The target was a YCII-related domain-containing protein from Mucor.

Target sequence: MTDKHHFMVVLHDYTDSGALDRRLSVRDKHLQGALKAESEGNLLVGGAILDNHESSKMKGSVLLLAAKSIEEIDDMIIQDPYYKAKVWEKWEVYPIKW

Starting nanobody, numbered sequentially along the chain: EVQLLESGGGLVQAGDSLRLSCAASGRTLSDYPLGWFRQAPGKEREFVAAISGNRGSTYYADSVKGRFTISRDNAKNTVYLQMNSLKPEDTAIYYCAAGRRGVDLETITASKVRYWGQGTQVTVSS

Co-folded model of the target and the binder:
């Protein structure tokens, strides 16, 4: 898409004791949306942020996205099952060159 | 596009209360961090109060703690500032502000504001 830019998004999960369970409960819906976004060229890379590689407890997400603006990034995030289920609490967006 | 319009300002006596309202149009504000700033004559615009979009956490400048209360009504797409025990030092133009979704509001600054209202004058006479 000639009008789109690339962004790195670092998302932070809620830190309450139920957050990981909520993440696991909606993970399949989240991954279905991620596959669609990838097929449309809007998601380039996605992964979980871990506390460390030993326990591998998920505490966030990192995404490389193609979007027209930061507003569009925010729109995409609030529609995600992870936002709606109170998994993602806050995020940083960095414009990048890919 | 978000537009913010303040109302409820006016002239009051020291010790009185006022409630400011800020109505939004263009987008619903339910996920936005919202706040109030004020600008007194000859001074810079300063932070007054904020309420987060996703947690409902509130934050206040030290000068207004215990006297002012921020709240939001998502059904009406409106944010409020209840101002009690008003002092002449509270005289200012009060601005409604909205930040970016997903940003922590604990330390809202003017640089984090995405949308500003027009402002409403509050004058407190002694």
């Amino acid at each position: 898409m000639t009008d789109k830019h690339h962004f790195m998004v670092v998302l932070h999960d809620y830190t309450d004791s139920g957050a990981l369970d909520r993440r696991l409960s909606v993970r399949d819906k989240h991954l279905q949306g991620a596959l669609k976004a990838e097929s449309e060229g809007n998601l380039l890379v996605g992964g979980a942020i871990l506390d460390n590689h030993e326990s591998s407890k998920m505490k966030g997400s990192v995404l490389l996205l193609a979007a027209k603006s930061i507003e569009e990034i925010d729109d995409m995030i609030i529609q995600d099952p992870y936002y709606k289920a109170k998994v993602w609490e806050k995020w940083e967006v960095y414009p990048i060159k890919w | 596009e978000v537009q913010l319009l303040e109302s409820g300002g006016g002239l009051v006596q020291a010790g009185d209360s006022l409630r400011l309202s800020c109505a939004a149009s263009g987008r619903t504000l339910s996920d936005y961090p919202l706040g109030w700033f004020r600008q007194a004559p000859g001074k810079e615009r300063e932070f007054v109060a904020a309420i987060s979009g996703n947690r409902g956490s509130t934050y206040y400048a030290d000068s207004v703690k215990g006297r002012f209360t921020i709240s939001r009504d998502n059904a009406k797409n409106t944010v409020y500032l209840q101002m009690n025990s008003l002092k002449p030092e509270d005289t200012a133009i009060y601005y409604c502000a909205a930040g970016r979704r997903g940003v922590d509001l604990e330390t809202i600054t003017a640089s984090k504001v995405r949308y500003w209202g027009q402002g409403t004058q509050v004058t407190v006479s002694s």

All structures and binding effects were computed rather than measured, and may be mistaken.

Step 1 made G102D in the binder's CDR3, where the glycine backbone hydrogen-bonded to the backbone of target W91. With this substitution, binding was predicted to be severely compromised. The variant could not be placed reliably on the target. Such a close approach of two backbones may have left no room for aspartate.

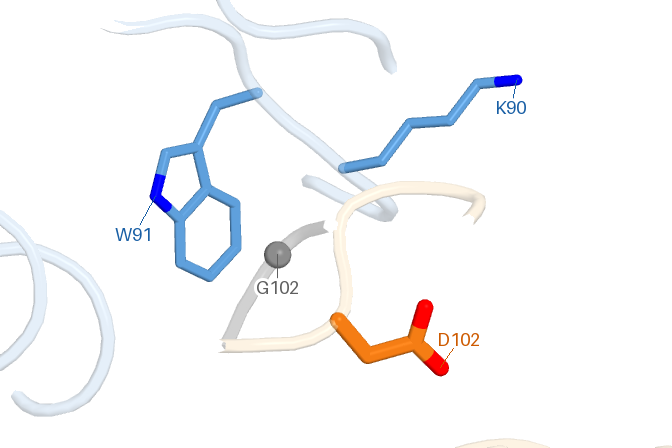
G102D laid onto the earlier design's pose near target K90 and W91, with the old side chain gray, the new one orange and target residues blue. Dashes in these pictures mark polar contacts in a single prediction; a bond that most other predictions lack is treated as absent in the text.

Step 2 tried G102A at the same backbone contact with target W91. The variant showed a large loss in computed affinity. No dependable binding mode emerged, suggesting that even a methyl group was too much, or that the loop needed a conformation accessible mainly to glycine.

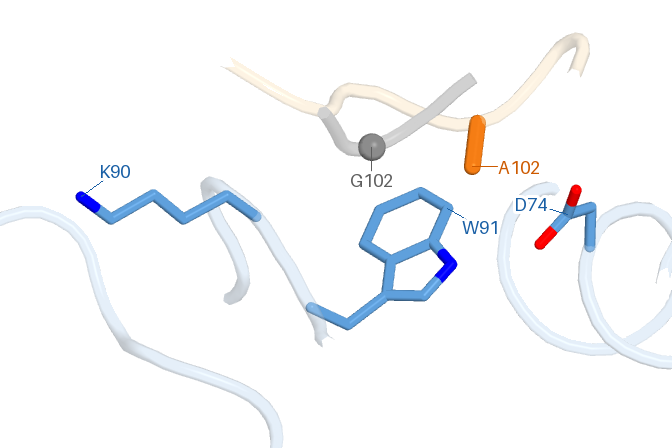
G102A with target D74, K90 and W91.

Step 3 combined N54Y/R101K. Binder N54, in CDR2, had hydrogen-bonded to the backbone of target E89, while R101, in CDR3, lay against target D74, D75 and I78 and formed a salt bridge with D75. The edited binder was expected to bind far less strongly. Its placement was uncertain, and the effects of the two substitutions could not be separated.

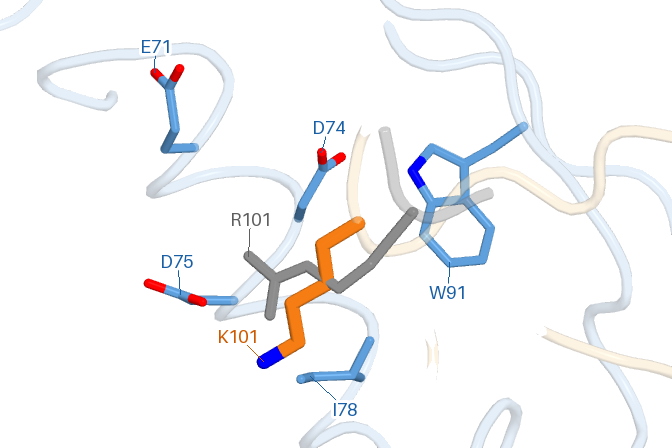
R101K laid onto the earlier design's pose, with target E71, D74, D75, I78 and W91.

Step 4 introduced G102L, again replacing the glycine paired with target W91. Modelled binding was greatly impaired, and no convincing complex formed. Acidic, small and bulky hydrophobic replacements had fared alike, pointing to a need for glycine itself.

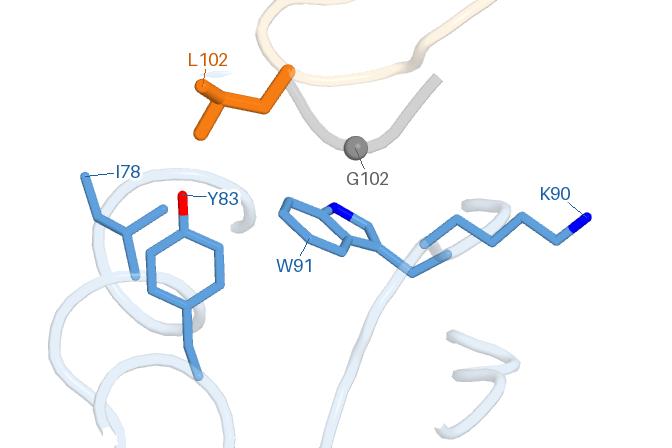
G102L with target I78, Y83, K90 and W91.

Step 5 made D104L in CDR3, replacing an aspartate salt-bridged to target K90. The prediction was a large loss in affinity. The binder had no well-defined pose, perhaps because leucine offered nothing polar to the charged tip of the lysine.

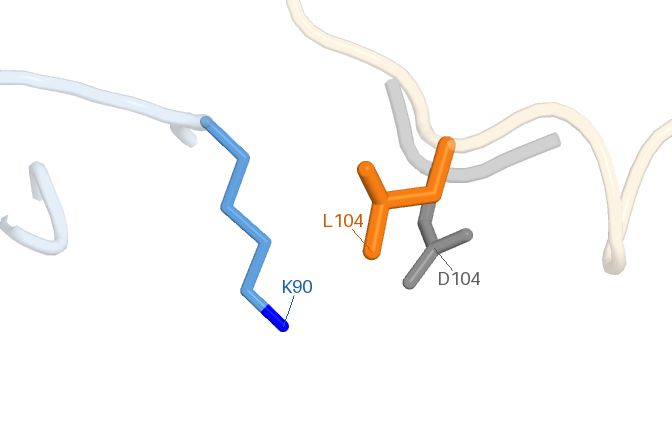
D104L with target K90.

Step 6 paired D31T/R55M. Binder D31, in CDR1, had touched and hydrogen-bonded to target Y83, while R55, in CDR2, rested on target Y14 and formed a salt bridge with E89. This variant was predicted to bind less strongly. Its contacts could not be assigned reliably, and either substitution might have been responsible.

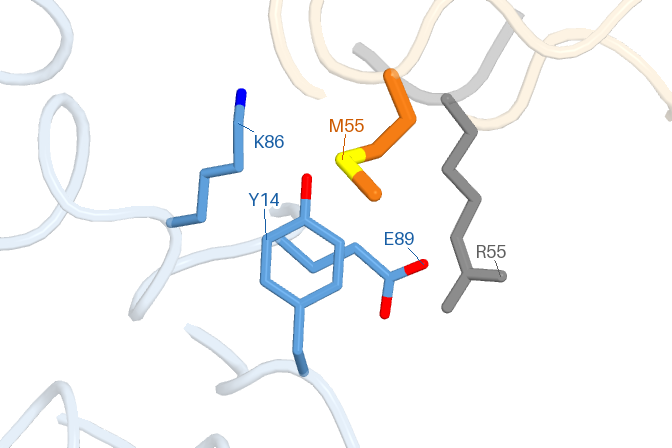
R55M with target Y14, K86 and E89.

Step 7 tested D104N, removing the charge that paired with target K90. Predicted binding was essentially untouched, and the starting design remained the running best. Asparagine only grazed K90. Compared with leucine, this suggested that a small polar side chain mattered more than the salt bridge itself.

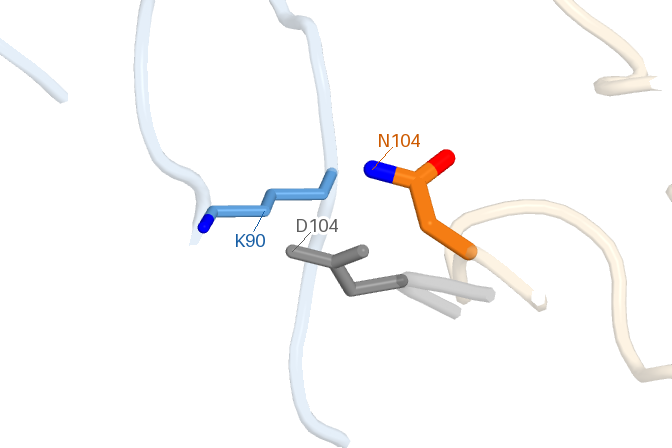
D104N with target K90.

Step 8 made N54I, replacing the amide that hydrogen-bonded to the backbone of target E89. Computed affinity fell steeply, and no trustworthy pose was found. Isoleucine's branched side chain cannot form hydrogen bonds, which probably made it a poor partner for exposed backbone.

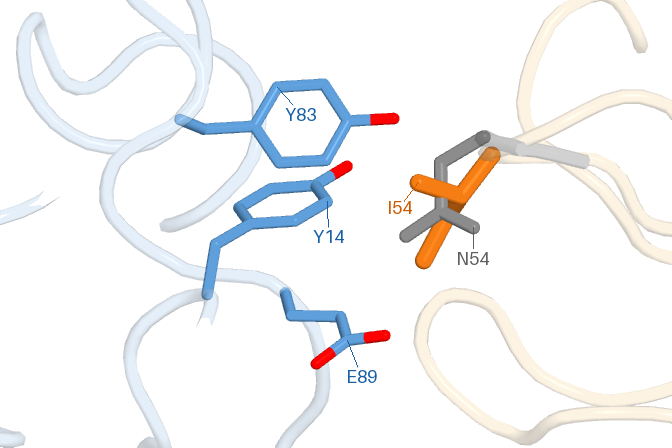
N54I with target Y14, Y83 and E89.

Step 9 combined R55K/R101Y, changing the arginine that met target Y14 and E89 and the one that met D74, D75 and I78. The resulting binder was expected to bind much more weakly. Its orientation was unresolved. Losing a positive charge beside the acidic target helix was a plausible cause, although R101 was never changed alone.

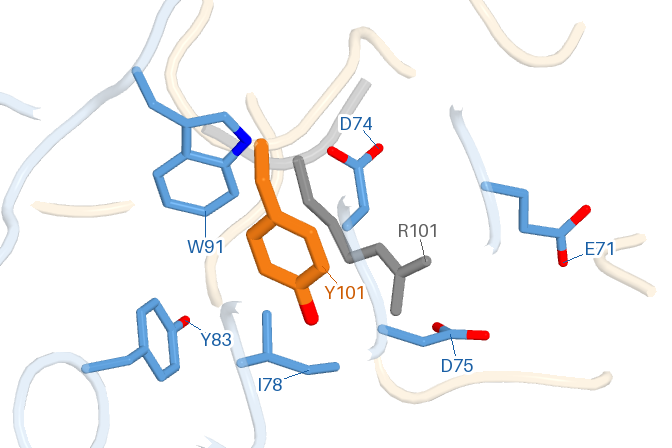
R101Y with target E71, D74, D75, I78, Y83 and W91.

Step 10 introduced G53A/G99A, in CDR2 and CDR3 respectively, where neither glycine had a consistent target contact. Binding was predicted to improve, and the variant became the running best. The alanines also made no lasting contact, but binder N54 gained a hydrogen bond to target Y14, and binder D104 settled against target K90. Salt bridges from binder R27 to target D75 and from binder R55 to target E89 disappeared. The alanines may have stiffened or repositioned the loops, though neither could be credited individually.

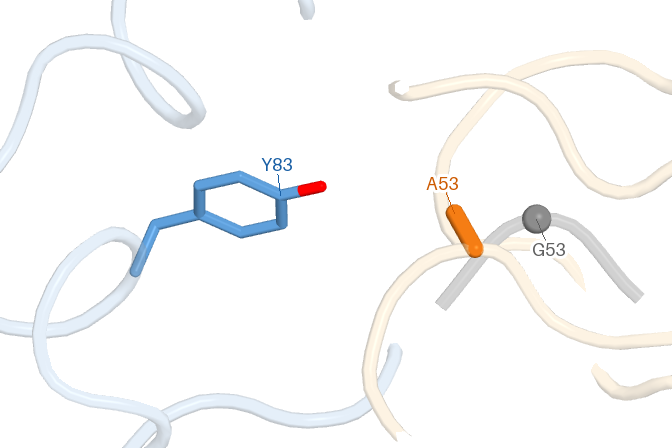
G53A with target Y83.

Step 11 added D31T alone to the new running best, replacing the aspartate that touched and hydrogen-bonded to target Y83. The variant lost computed affinity. Threonine contacted target I78 instead. Binder R100 lost its contact with target I70 and its salt bridge to D74, and binder R101 lost a salt bridge to target E71. Meanwhile, binder R55 paired with target D16 but approached the positively charged R22. The bond to Y83 therefore seemed to help position the wider interface.

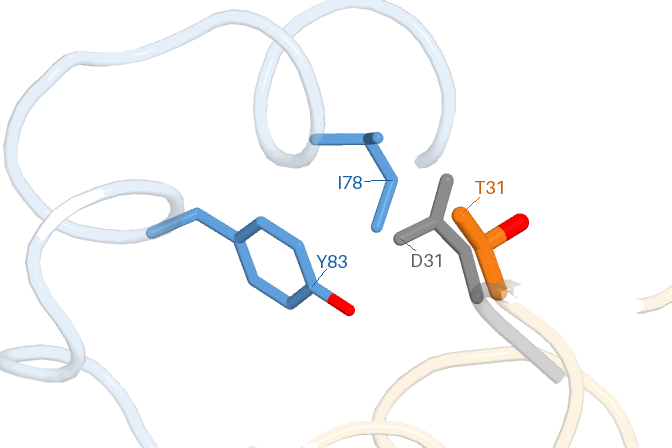
D31T with target I78 and Y83.

Step 12 made A53W at a CDR2 position without a persistent target contact. So edited, the binder was predicted to bind far less strongly. No reliable complex emerged, and the bulky indole may have distorted a loop that accommodated glycine or alanine.

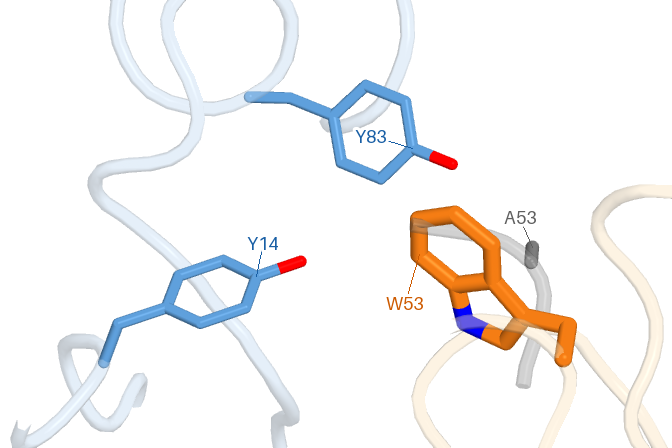
A53W with target Y14 and Y83.

Step 13 tried N54Q, where the asparagine now hydrogen-bonded to target Y14 and Y83 and leaned on Y14. Modelled binding improved, and the substitution joined the running best. Glutamine kept a hydrogen bond to Y14, bonded to the Y83 backbone and lay against target Y83 and K86. Binder R55 also gained a salt bridge to target D16, close to R22. The extra methylene probably extended the reach of the amide, a group that isoleucine had lacked.

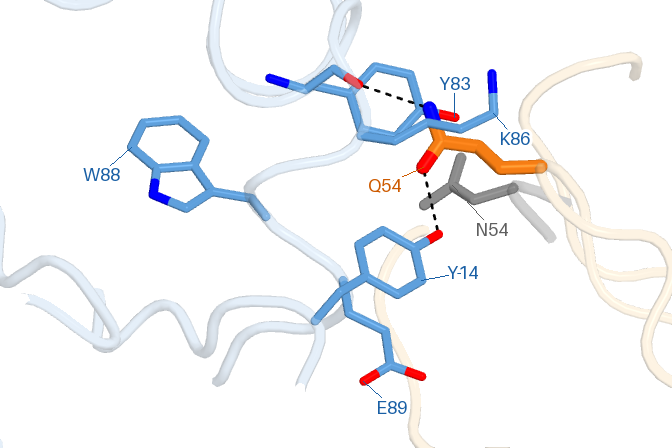
N54Q with target Y14, Y83, K86, W88 and E89.

Step 14 made D104I, replacing the aspartate that both rested against target K90 and paired with its charge. The result was a large predicted loss in affinity. Isoleucine touched target K90 and E92, but binder Q54 lost its hydrogen bonds to target Y14 and Y83 and its contact with K86. As with leucine, a hydrophobic side chain appeared unsuitable, here possibly shifting the binder enough to disturb CDR2.

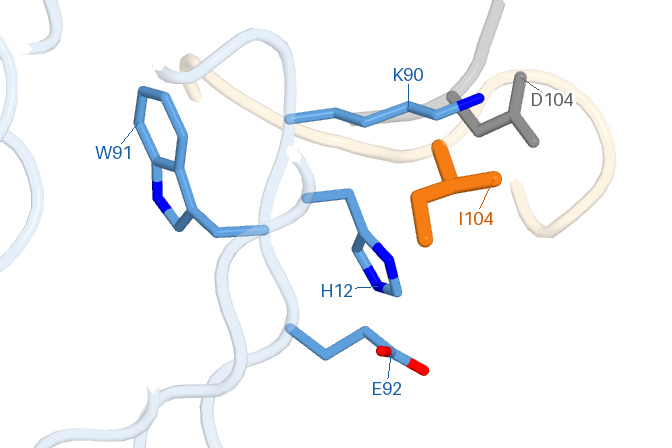
D104I with target H12, K90, W91 and E92.

Step 15 introduced Y115Q in CDR3, where tyrosine only brushed target E71. The variant was expected to bind much less tightly. Glutamine had no consistent target contact, and the contacts did not explain so large an effect. Tyrosine may have supported the shape of the loop.

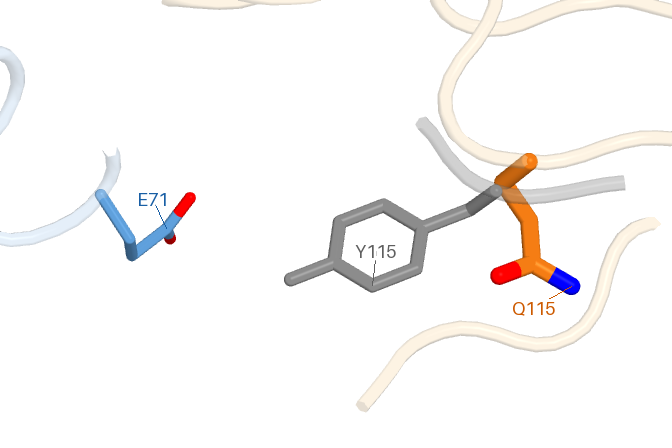
Y115Q with target E71.

Step 16 made R55I. The arginine had lain against target Y14 and formed a salt bridge with D16, while sitting near the like-charged R22. Binding was predicted to improve, making this variant the running best. Isoleucine retained the Y14 contact and added one with target K86. Nonpolar packing and relief of charge repulsion probably outweighed the lost salt bridge.

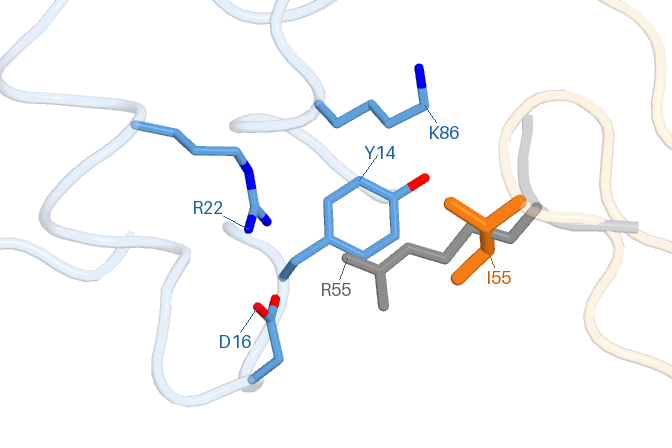
R55I with target Y14, D16, R22 and K86.

The best design overall carried G53A/N54Q/R55I/G99A. Its predicted binding was far better than that of the starting nanobody, and its interface was modelled with confidence.

Final sequence: EVQLLESGGGLVQAGDSLRLSCAASGRTLSDYPLGWFRQAPGKEREFVAAISAQIGSTYYADSVKGRFTISRDNAKNTVYLQMNSLKPEDTAIYYCAAARRGVDLETITASKVRYWGQGTQVTVSS

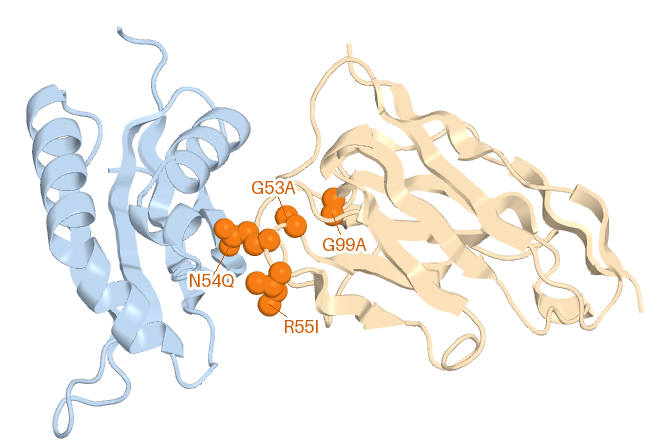
The final complex, with the target pale blue, the binder pale orange and the side chains that differ from the start as orange spheres.

Overall, the predictions favored arginines facing the target's acidic helix. Binder R27 and R114 paired with target E71, R100 paired with D74 while touching I70, and R101 bridged E71 and D75 while lying against D74, I78 and W91. Along the target strand, they favored glycine at binder position 102 for the backbone bond to W91, and a small polar residue, aspartate or asparagine, at 104 beside K90. Around target Y14, Y83 and K86, they favored hydrogen bonding from binder D31 and Q54, with hydrophobic isoleucine at 55. In supporting positions, they favored alanines at 53 and 99, tested as a pair, and retention of Y115. They argued against replacing G102, and against aliphatic side chains at 54 or 104, threonine at 31 and tryptophan at 53. Replacing R101 was also disfavored, although that evidence came only from paired substitutions.